A nanobody against a Sphingobium ABM domain-containing protein

The target was an ABM domain-containing protein from Sphingobium, possibly a single domain of it: MSALSGRRIAGDHFVIYVRFTLNPGMREAYLALVKPVLEGIASDPLCKTTIVHTDDENPDDIVLYEIWEGTRERFMREETVKPYRADYARTLPSLLAKPAEAHWLRPTAEWYSAMLPTDGPA

The starting binder was a nanobody, numbered here sequentially along its chain: QVQLVETGGGLVQPGGSLRLSCTASGFTSSYSAMTWYRQAPGKQRELVAVILVVLGLTNYTDSVRGRFTISRDNTKNMVYLQMNSLKPEDTAVYYCNVGGSDSWGQGTQVTVSS

Computed backbone of the complex, before any changes:
Amino acid sequence: MSALSGRRIAGDHFVIYVRFTLNPGMREAYLALVKPVLEGIASDPLCKTTIVHTDDENPDDIVLYEIWEGTRERFMREETVKPYRADYARTLPSLLAKPAEAHWLRPTAEWYSAMLPTDGPA
Amino acid sequence: QVQLVETGGGLVQPGGSLRLSCTASGFTSSYSAMTWYRQAPGKQRELVAVILVVLGLTNYTDSVRGRFTISRDNTKNMVYLQMNSLKPEDTAVYYCNVGGSDSWGQGTQVTVSS
Repeated sequence: MSALSGRRIAGDHFVIYVRFTLNPGMREAYLALVKPVLEGIASDPLCKTTIVHTDDENPDDIVLYEIWEGTRERFMREETVKPYRADYARTLPSLLAKPAEAHWLRPTAEWYSAMLPTDGPA
Repeated sequence: QVQLVETGGGLVQPGGSLRLSCTASGFTSSYSAMTWYRQAPGKQRELVAVILVVLGLTNYTDSVRGRFTISRDNTKNMVYLQMNSLKPEDTAVYYCNVGGSDSWGQGTQVTVSS
């Protein structure tokens, strides 16, 4: 498939979207709390990408966008019980001002820039 | 130490509804997920539903999808299983569990019969 068609549907991946609204001033505490989880999943080949966002208009919000290979069932059975998540699961509720907003998403199409460099930096 | 108590079982006619409850005491926040399992006579224990504790995301075995709903009351450390459109094949002892724990409750019997 040529790069000009540019559109692909990722059939064996799922996305976890989550928005946390933290109690005021808790951003640094959250980042410290999540760091061991991010380090743990970085060695997991099924975690394709995890992006941690701040929200410029909502300074107490954190948004995670996670792309995983495989099934929701495997994730919930195997990943959620990893030891490096234990402190996170125990402590995170105390940092939240309201319940997390979370969704299972399914990628249906994606586009990539056709102008990617083919040589190193100029 | 986590302790689990299941309640809400009973005898119901096909098409009926029941709401099961799981009360967890001890270290429930140290687990990422809470699950409902069931075991029918002569069968192995099977997973029915799971909820991620903080995120609230859920998943279900195919035979109950659309009929059962798992939920959690964050303020009370309680997890529920709302069972609608019950069928005779749902007859079983239902257990809750926290992910990664060897702790099990006594279970609650659900019997669906006309």

All structures were computed, and calculation rather than measurement decided whether a mutation strengthened, weakened or maintained binding.

The first candidate carried S32Y/L57W. In CDR1 of the binder, S32 had grazed target T80 and A89, while in CDR2, L57 had rested on the target's strand residues A102, H103 and W104. The pair was strongly disfavored by the calculation. No reliable complex emerged, perhaps because one or both aromatic rings were too large, and the starting design remained the incumbent.

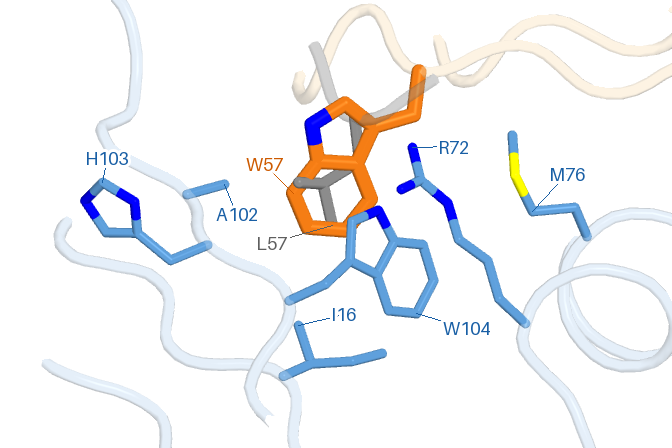
L57W near target A102, H103 and W104, with the old side chain in gray, the new one in orange and target residues in blue. Only one of the repeated predictions is pictured each time, with dashes for its possible hydrogen bonds; some don't hold up in repeat predictions, and the text doesn't count them.

S29A/S30T altered two CDR1 serines, the first lightly touching target A89 and the second lying against target R90. The change was predicted to be neutral and was not kept. A29 took over the R90 contact as T30 lost it, and binder N59 gained a hydrogen bond to target E73. One contact seemed largely to have replaced another.

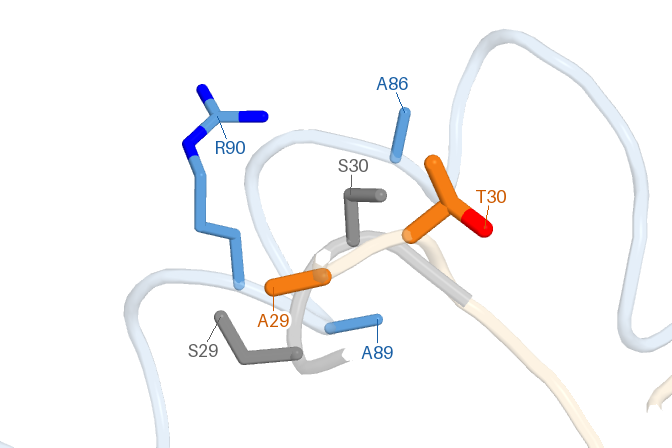
S29A/S30T beside target A86, A89 and R90.

S29P/L55A/L57K/T58N combined a change near target A89 with three in CDR2. L55 had contacted target V18, F20 and A102, L57 had covered A102 through W104, and T58 had formed a backbone hydrogen bond to W104. Predicted affinity fell sharply, and the candidate was dropped without a credible binding mode. Shortening one leucine and putting a charge in place of the other plausibly removed much of the nonpolar contact with the strands, although no mutation was isolated.

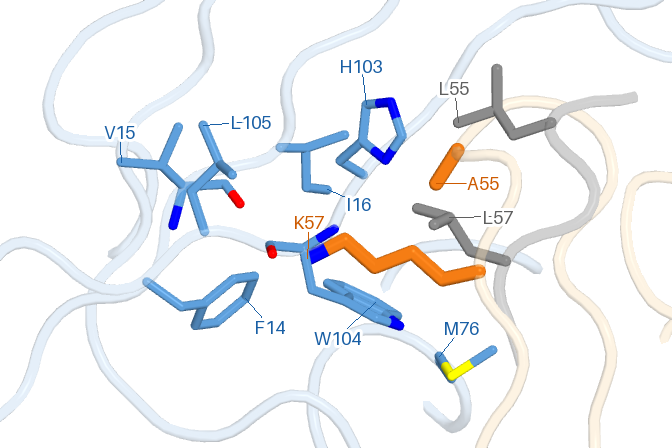
L55A/L57K, overlaid on the earlier design's pose, near target I16, H103 and W104.

V50I lengthened a CDR2 side chain that sat against M76 in a target helix. This candidate was more likely to bind, by the model, and became the incumbent. I50 kept the same partner, so the extra carbon probably improved the fit against the nonpolar methionine.

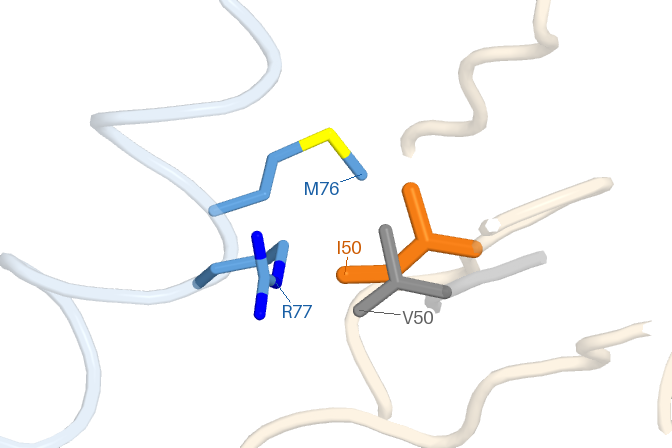
V50I beside target M76 and R77.

In S29Y/I51S/L55V/L57Y, the binder's S29 had been at the edge of target A89 and R90, I51 had brushed M76, and the two leucines had covered the strands. The set was predicted to be highly deleterious and was discarded. The model could not place the binder with confidence. A smaller residue at 55 and a ring at 57 may have spoiled the fit to the strands, but the other mutations could have contributed.

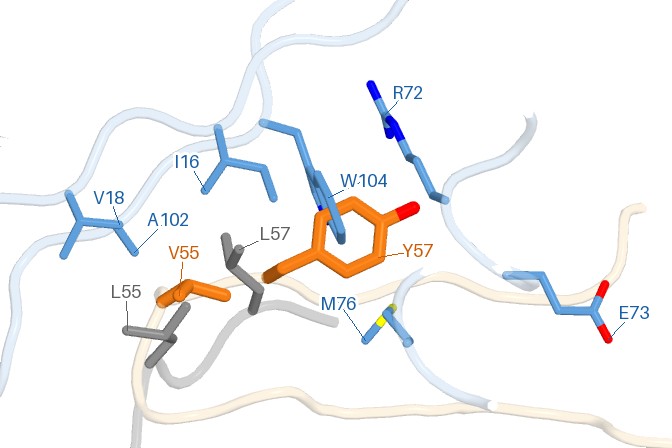
L55V/L57Y, overlaid on the earlier design's pose, near target V18, A102 and W104.

S32A/I50V/L52D/T58K came next. In the incumbent, S32 hydrogen-bonded to target T80, I50 and L52 both met M76, L52 also met T80, and T58 held the backbone bond to W104. The calculation disfavored the candidate, and it was set aside. A32 touched target T80 and V81 but lost the hydrogen bonds, and D52 made only marginal contact. K58 preserved the bond to W104, as a main-chain interaction allows. A carboxylate beside methionine was a likely cost, as was undoing V50I.

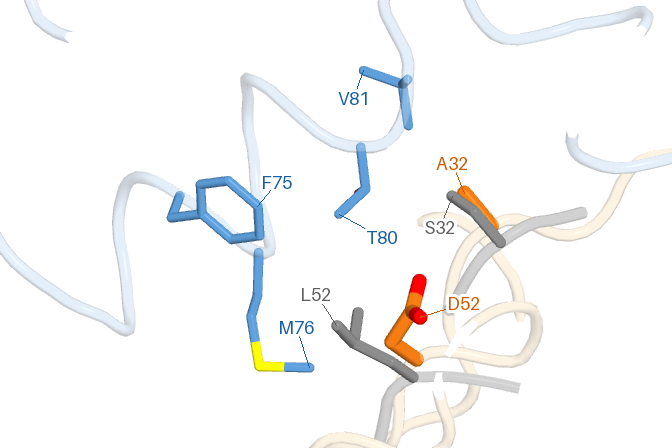
S32A/L52D near target M76, T80 and V81.

N59D/G99E introduced two acids into the binder. N59 in CDR2 had lain against target R72 and M76, and G99 in CDR3 had only skimmed V81. Predicted affinity rose, and both mutations entered the incumbent. D59 formed a salt bridge with target R72 and E99 another with R77. Charge pairing with these arginines probably explained the gain, though this comparison could not apportion it.

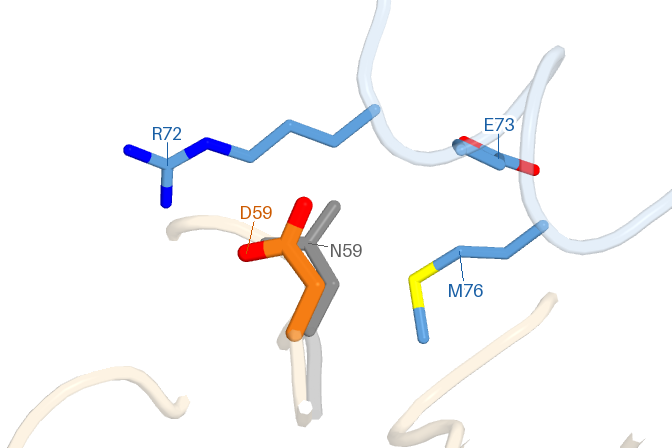
N59D beside target R72, E73 and M76.

L52N/G100N replaced the binder leucine on target M76 and a CDR3 glycine that lightly touched V81. The pair was predicted to be harmful and was not adopted. N52 still met M76, and N100 hydrogen-bonded to the backbone of target R77, but binder E99 lost its salt bridge to that arginine. The new bond apparently did not make up for the lost ion pair, the more polar residue at 52, or both.

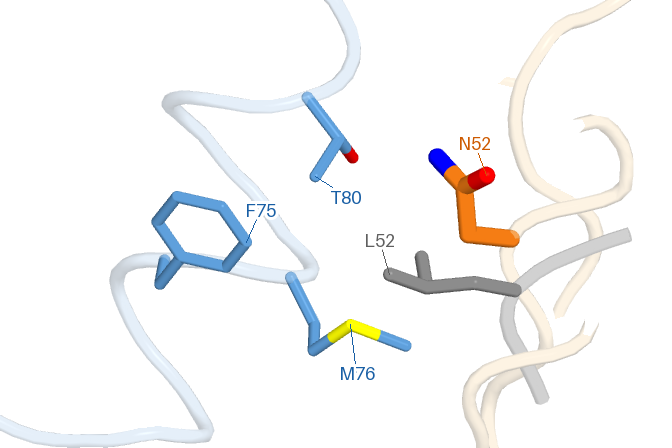
L52N near target F75, M76 and T80.

L52M changed the same M76-facing leucine on its own. Predicted affinity held steady, and the incumbent stayed. M52 reached target F75 as well as M76, suggesting that a flexible nonpolar chain could stand in for leucine, although the added contact brought no clear advantage.

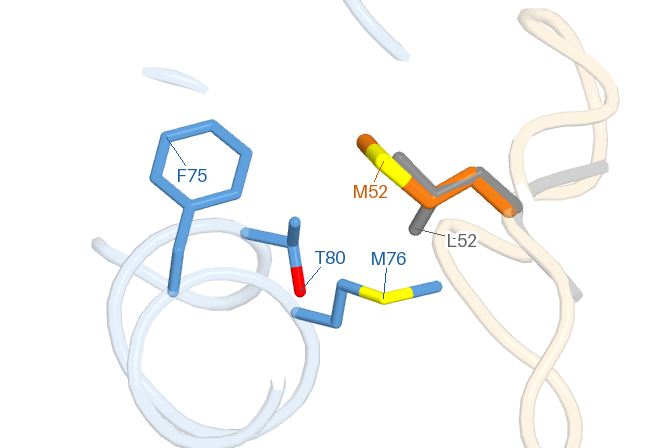
L52M near target F75, M76 and T80.

E99G removed the binder glutamate paired with target R77. By the model, the revertant was less likely to bind, so E99 was retained. G99 had no stable partner. In the binder's framework, Y37 also lost a hydrogen bond to R77, and L47 lost contact with E73 and R77. This single mutation showed that the glutamate mattered in the prediction, perhaps by holding the arginine where the framework could meet it.

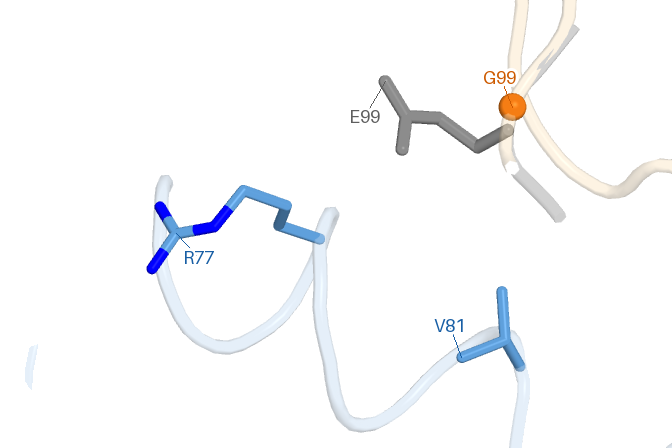
E99G near target R77 and V81.

I51T put a polar group at a CDR2 position that only brushed target M76. It was predicted to be harmless, but was not carried forward. T51 remained just as peripheral, which probably explained the tolerance.

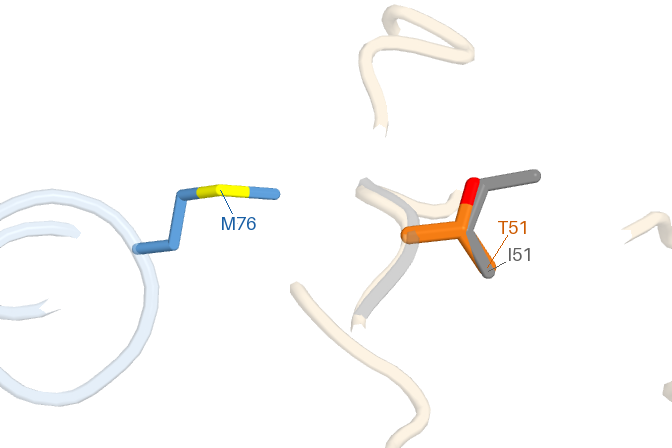
I51T near target M76.

S32G/L52F/D59N/E99A altered the binder's hydrogen bond to target T80, its leucine on M76, and its salt bridges to R72 and R77. The calculation disfavored this candidate by a wide margin, and the incumbent stood. F52 contacted target F75, M76 and T80, but the binder shifted, both salt bridges vanished, and binder V54 left target L92 and P93. The lost polar interactions, and possibly the bulk of the ring, may have displaced it.

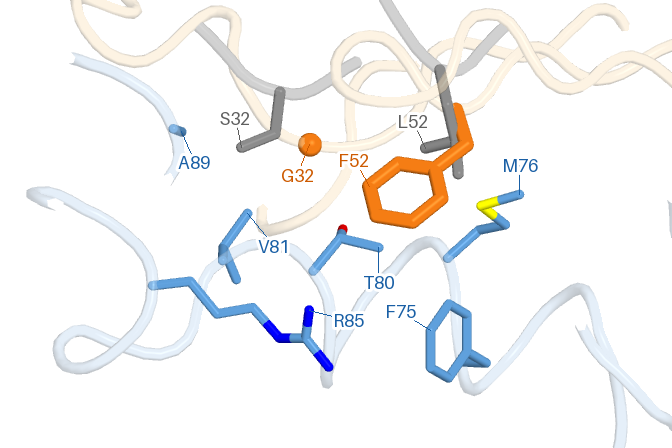
S32G/L52F near target F75, M76, T80 and V81.

S30M/I50V/V54M/G100F changed binder residues that had met target R90, M76, L92 with P93, and, faintly, V81, respectively. Predicted affinity fell, and the set was rejected. M30 found no lasting partner, M54 lay against target Y88, A89 and L92, and F100 settled on M76 and R77. Meanwhile binder Y37 and L47 lost their contacts with R77. The phenylalanine may have crowded that site, though the return to V50 could also account for the decline.

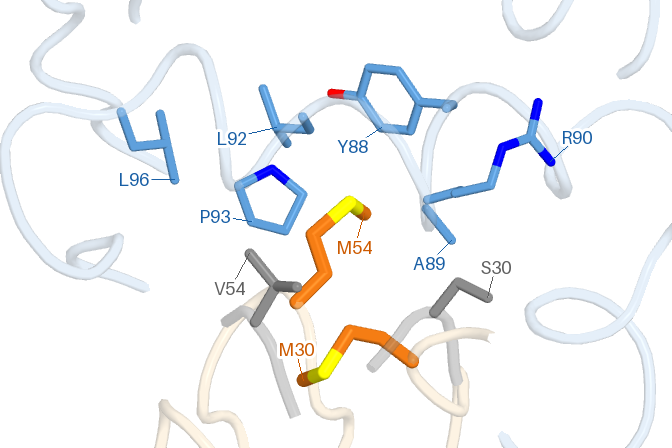
S30M/V54M near target Y88, A89, R90 and L92.

I50L/I51T/D59V/E99S replaced two binder isoleucines, one against target M76 and one at its margin, along with the acids paired with R72 and R77. The combination was predicted to be severely harmful and was abandoned. It yielded no dependable complex. Since I51T alone had been tolerated, the lost charges or the different branching at position 50 were the likelier causes.

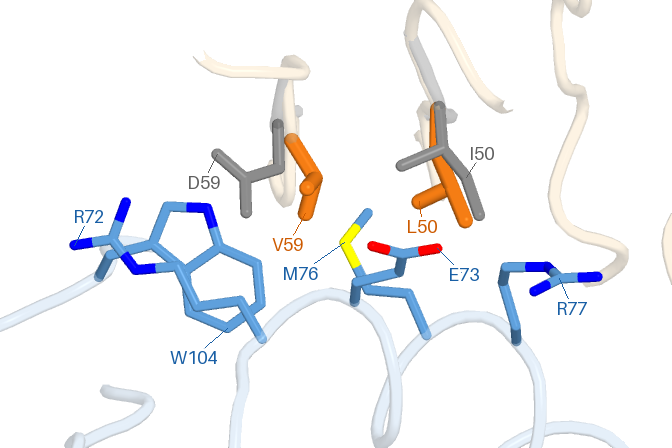
I50L/D59V, overlaid on the earlier design's pose, near target R72, M76 and R77.

L55M/D59E changed the binder leucine on target V18 and F20 and the aspartate bridged to R72. The calculation showed no real preference, leaving the incumbent in place. M55 contacted target V18 and A102, while E59 lay against R72 and M76 without a salt bridge. That ion pair therefore seemed replaceable.

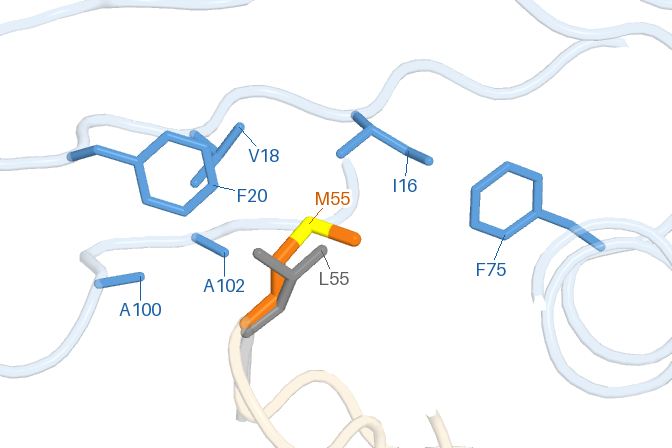
L55M near target V18, F20 and A102.

In I50V/L55I/L57F/E99M, the original binder residues had engaged target M76, V18 with F20, A102 through W104, and R77, respectively. This candidate was much less likely to bind, by the model, and was not kept. Its placement was too uncertain to interpret. It gave up I50 and E99, each supported by a single-mutation comparison, and once more put a ring at position 57, so several causes were plausible.

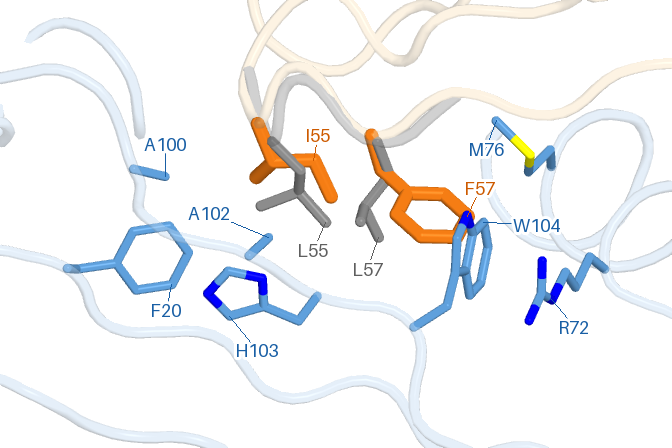
L55I/L57F, overlaid on the earlier design's pose, near target F20, A102 and W104.

S32L/L52M/L55I/D59F changed the binder serine hydrogen-bonded to target T80, the leucines on M76 and on V18 and F20, and the aspartate paired with R72. The set was predicted to be beneficial, and all four mutations passed into the incumbent. L32 spanned target T80, R85 and A89, and neighboring binder A33 now met T80. M52 added F75, I55 added A100 and A102, and F59 lay against E73 and M76. Broader nonpolar contact apparently outweighed the lost polar bonds. No single mutation could be credited, and L52M alone had been neutral.

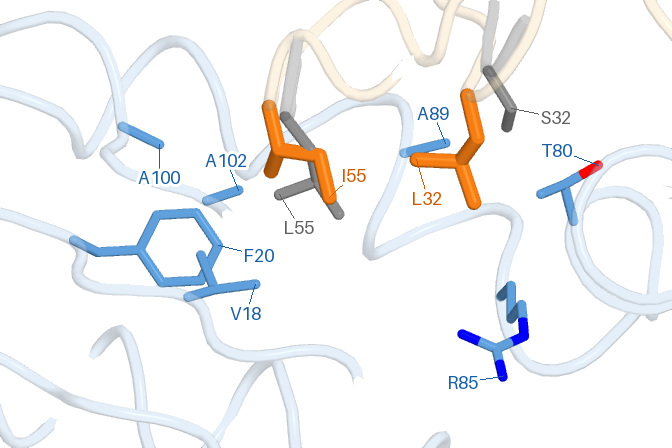
S32L/L55I near target V18, F20, T80, R85 and A89.

V54I enlarged the CDR2 valine resting on target L92. The mutation was predicted to be neutral, and valine was kept. I54 touched P93 as well, suggesting that the site had room for another carbon but offered little reward for it.

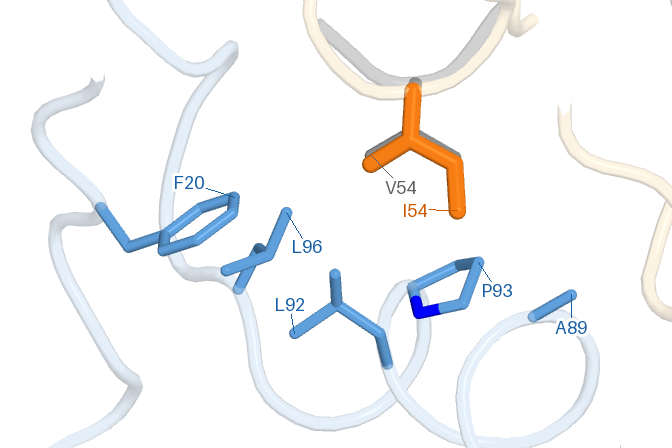
V54I near target L92 and P93.

S30G removed the CDR1 side chain that lay against target R90. It was favored by the calculation and became the incumbent. G30 only skimmed target A89 and R90, so the contacts did not explain the gain. Glycine may have let the loop adopt a more comfortable backbone conformation.

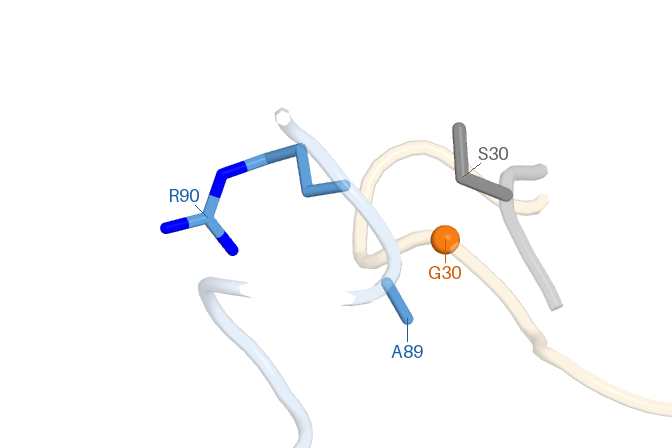
S30G near target A89 and R90.

That candidate was the best overall. It differed from the start by S30G/S32L/V50I/L52M/L55I/N59F/G99E, had a confidently modelled interface, and was predicted to be far more likely to bind: QVQLVETGGGLVQPGGSLRLSCTASGFTSGYLAMTWYRQAPGKQRELVAIIMVVIGLTFYTDSVRGRFTISRDNTKNMVYLQMNSLKPEDTAVYYCNVEGSDSWGQGTQVTVSS

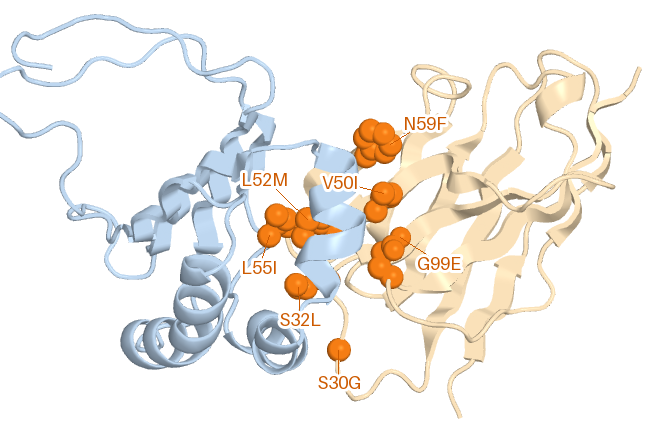
The whole final complex, with the target in pale blue, the binder in pale orange and side chains that differ from the start as orange spheres.

For this target, the predictions favored a mostly nonpolar interface centered on CDR2. Around target M76, they favored isoleucine over valine at binder position 50, accepted leucine or methionine at 52, and accommodated phenylalanine at 59. On the target's strands, the best design placed I55 against V18, F20 and A102 and L57 along A102 through W104, with the backbone of residue 58 bonded to W104. Valine or isoleucine at 54 suited target L92 and P93, L32 covered T80, R85 and A89, and glycine was preferred to serine at 30. The best-supported charged residue was binder E99, paired with target R77, whereas the salt bridge to R72 was dispensable.

The predictions argued against losing E99 and, less directly, against polar residues at binder position 52, shorter side chains at 55, larger residues at 100, and aromatic or charged replacements for L57. Every candidate that replaced L57 lacked a reliable complex, but these latter cautions all came from combined mutations and remained inferences.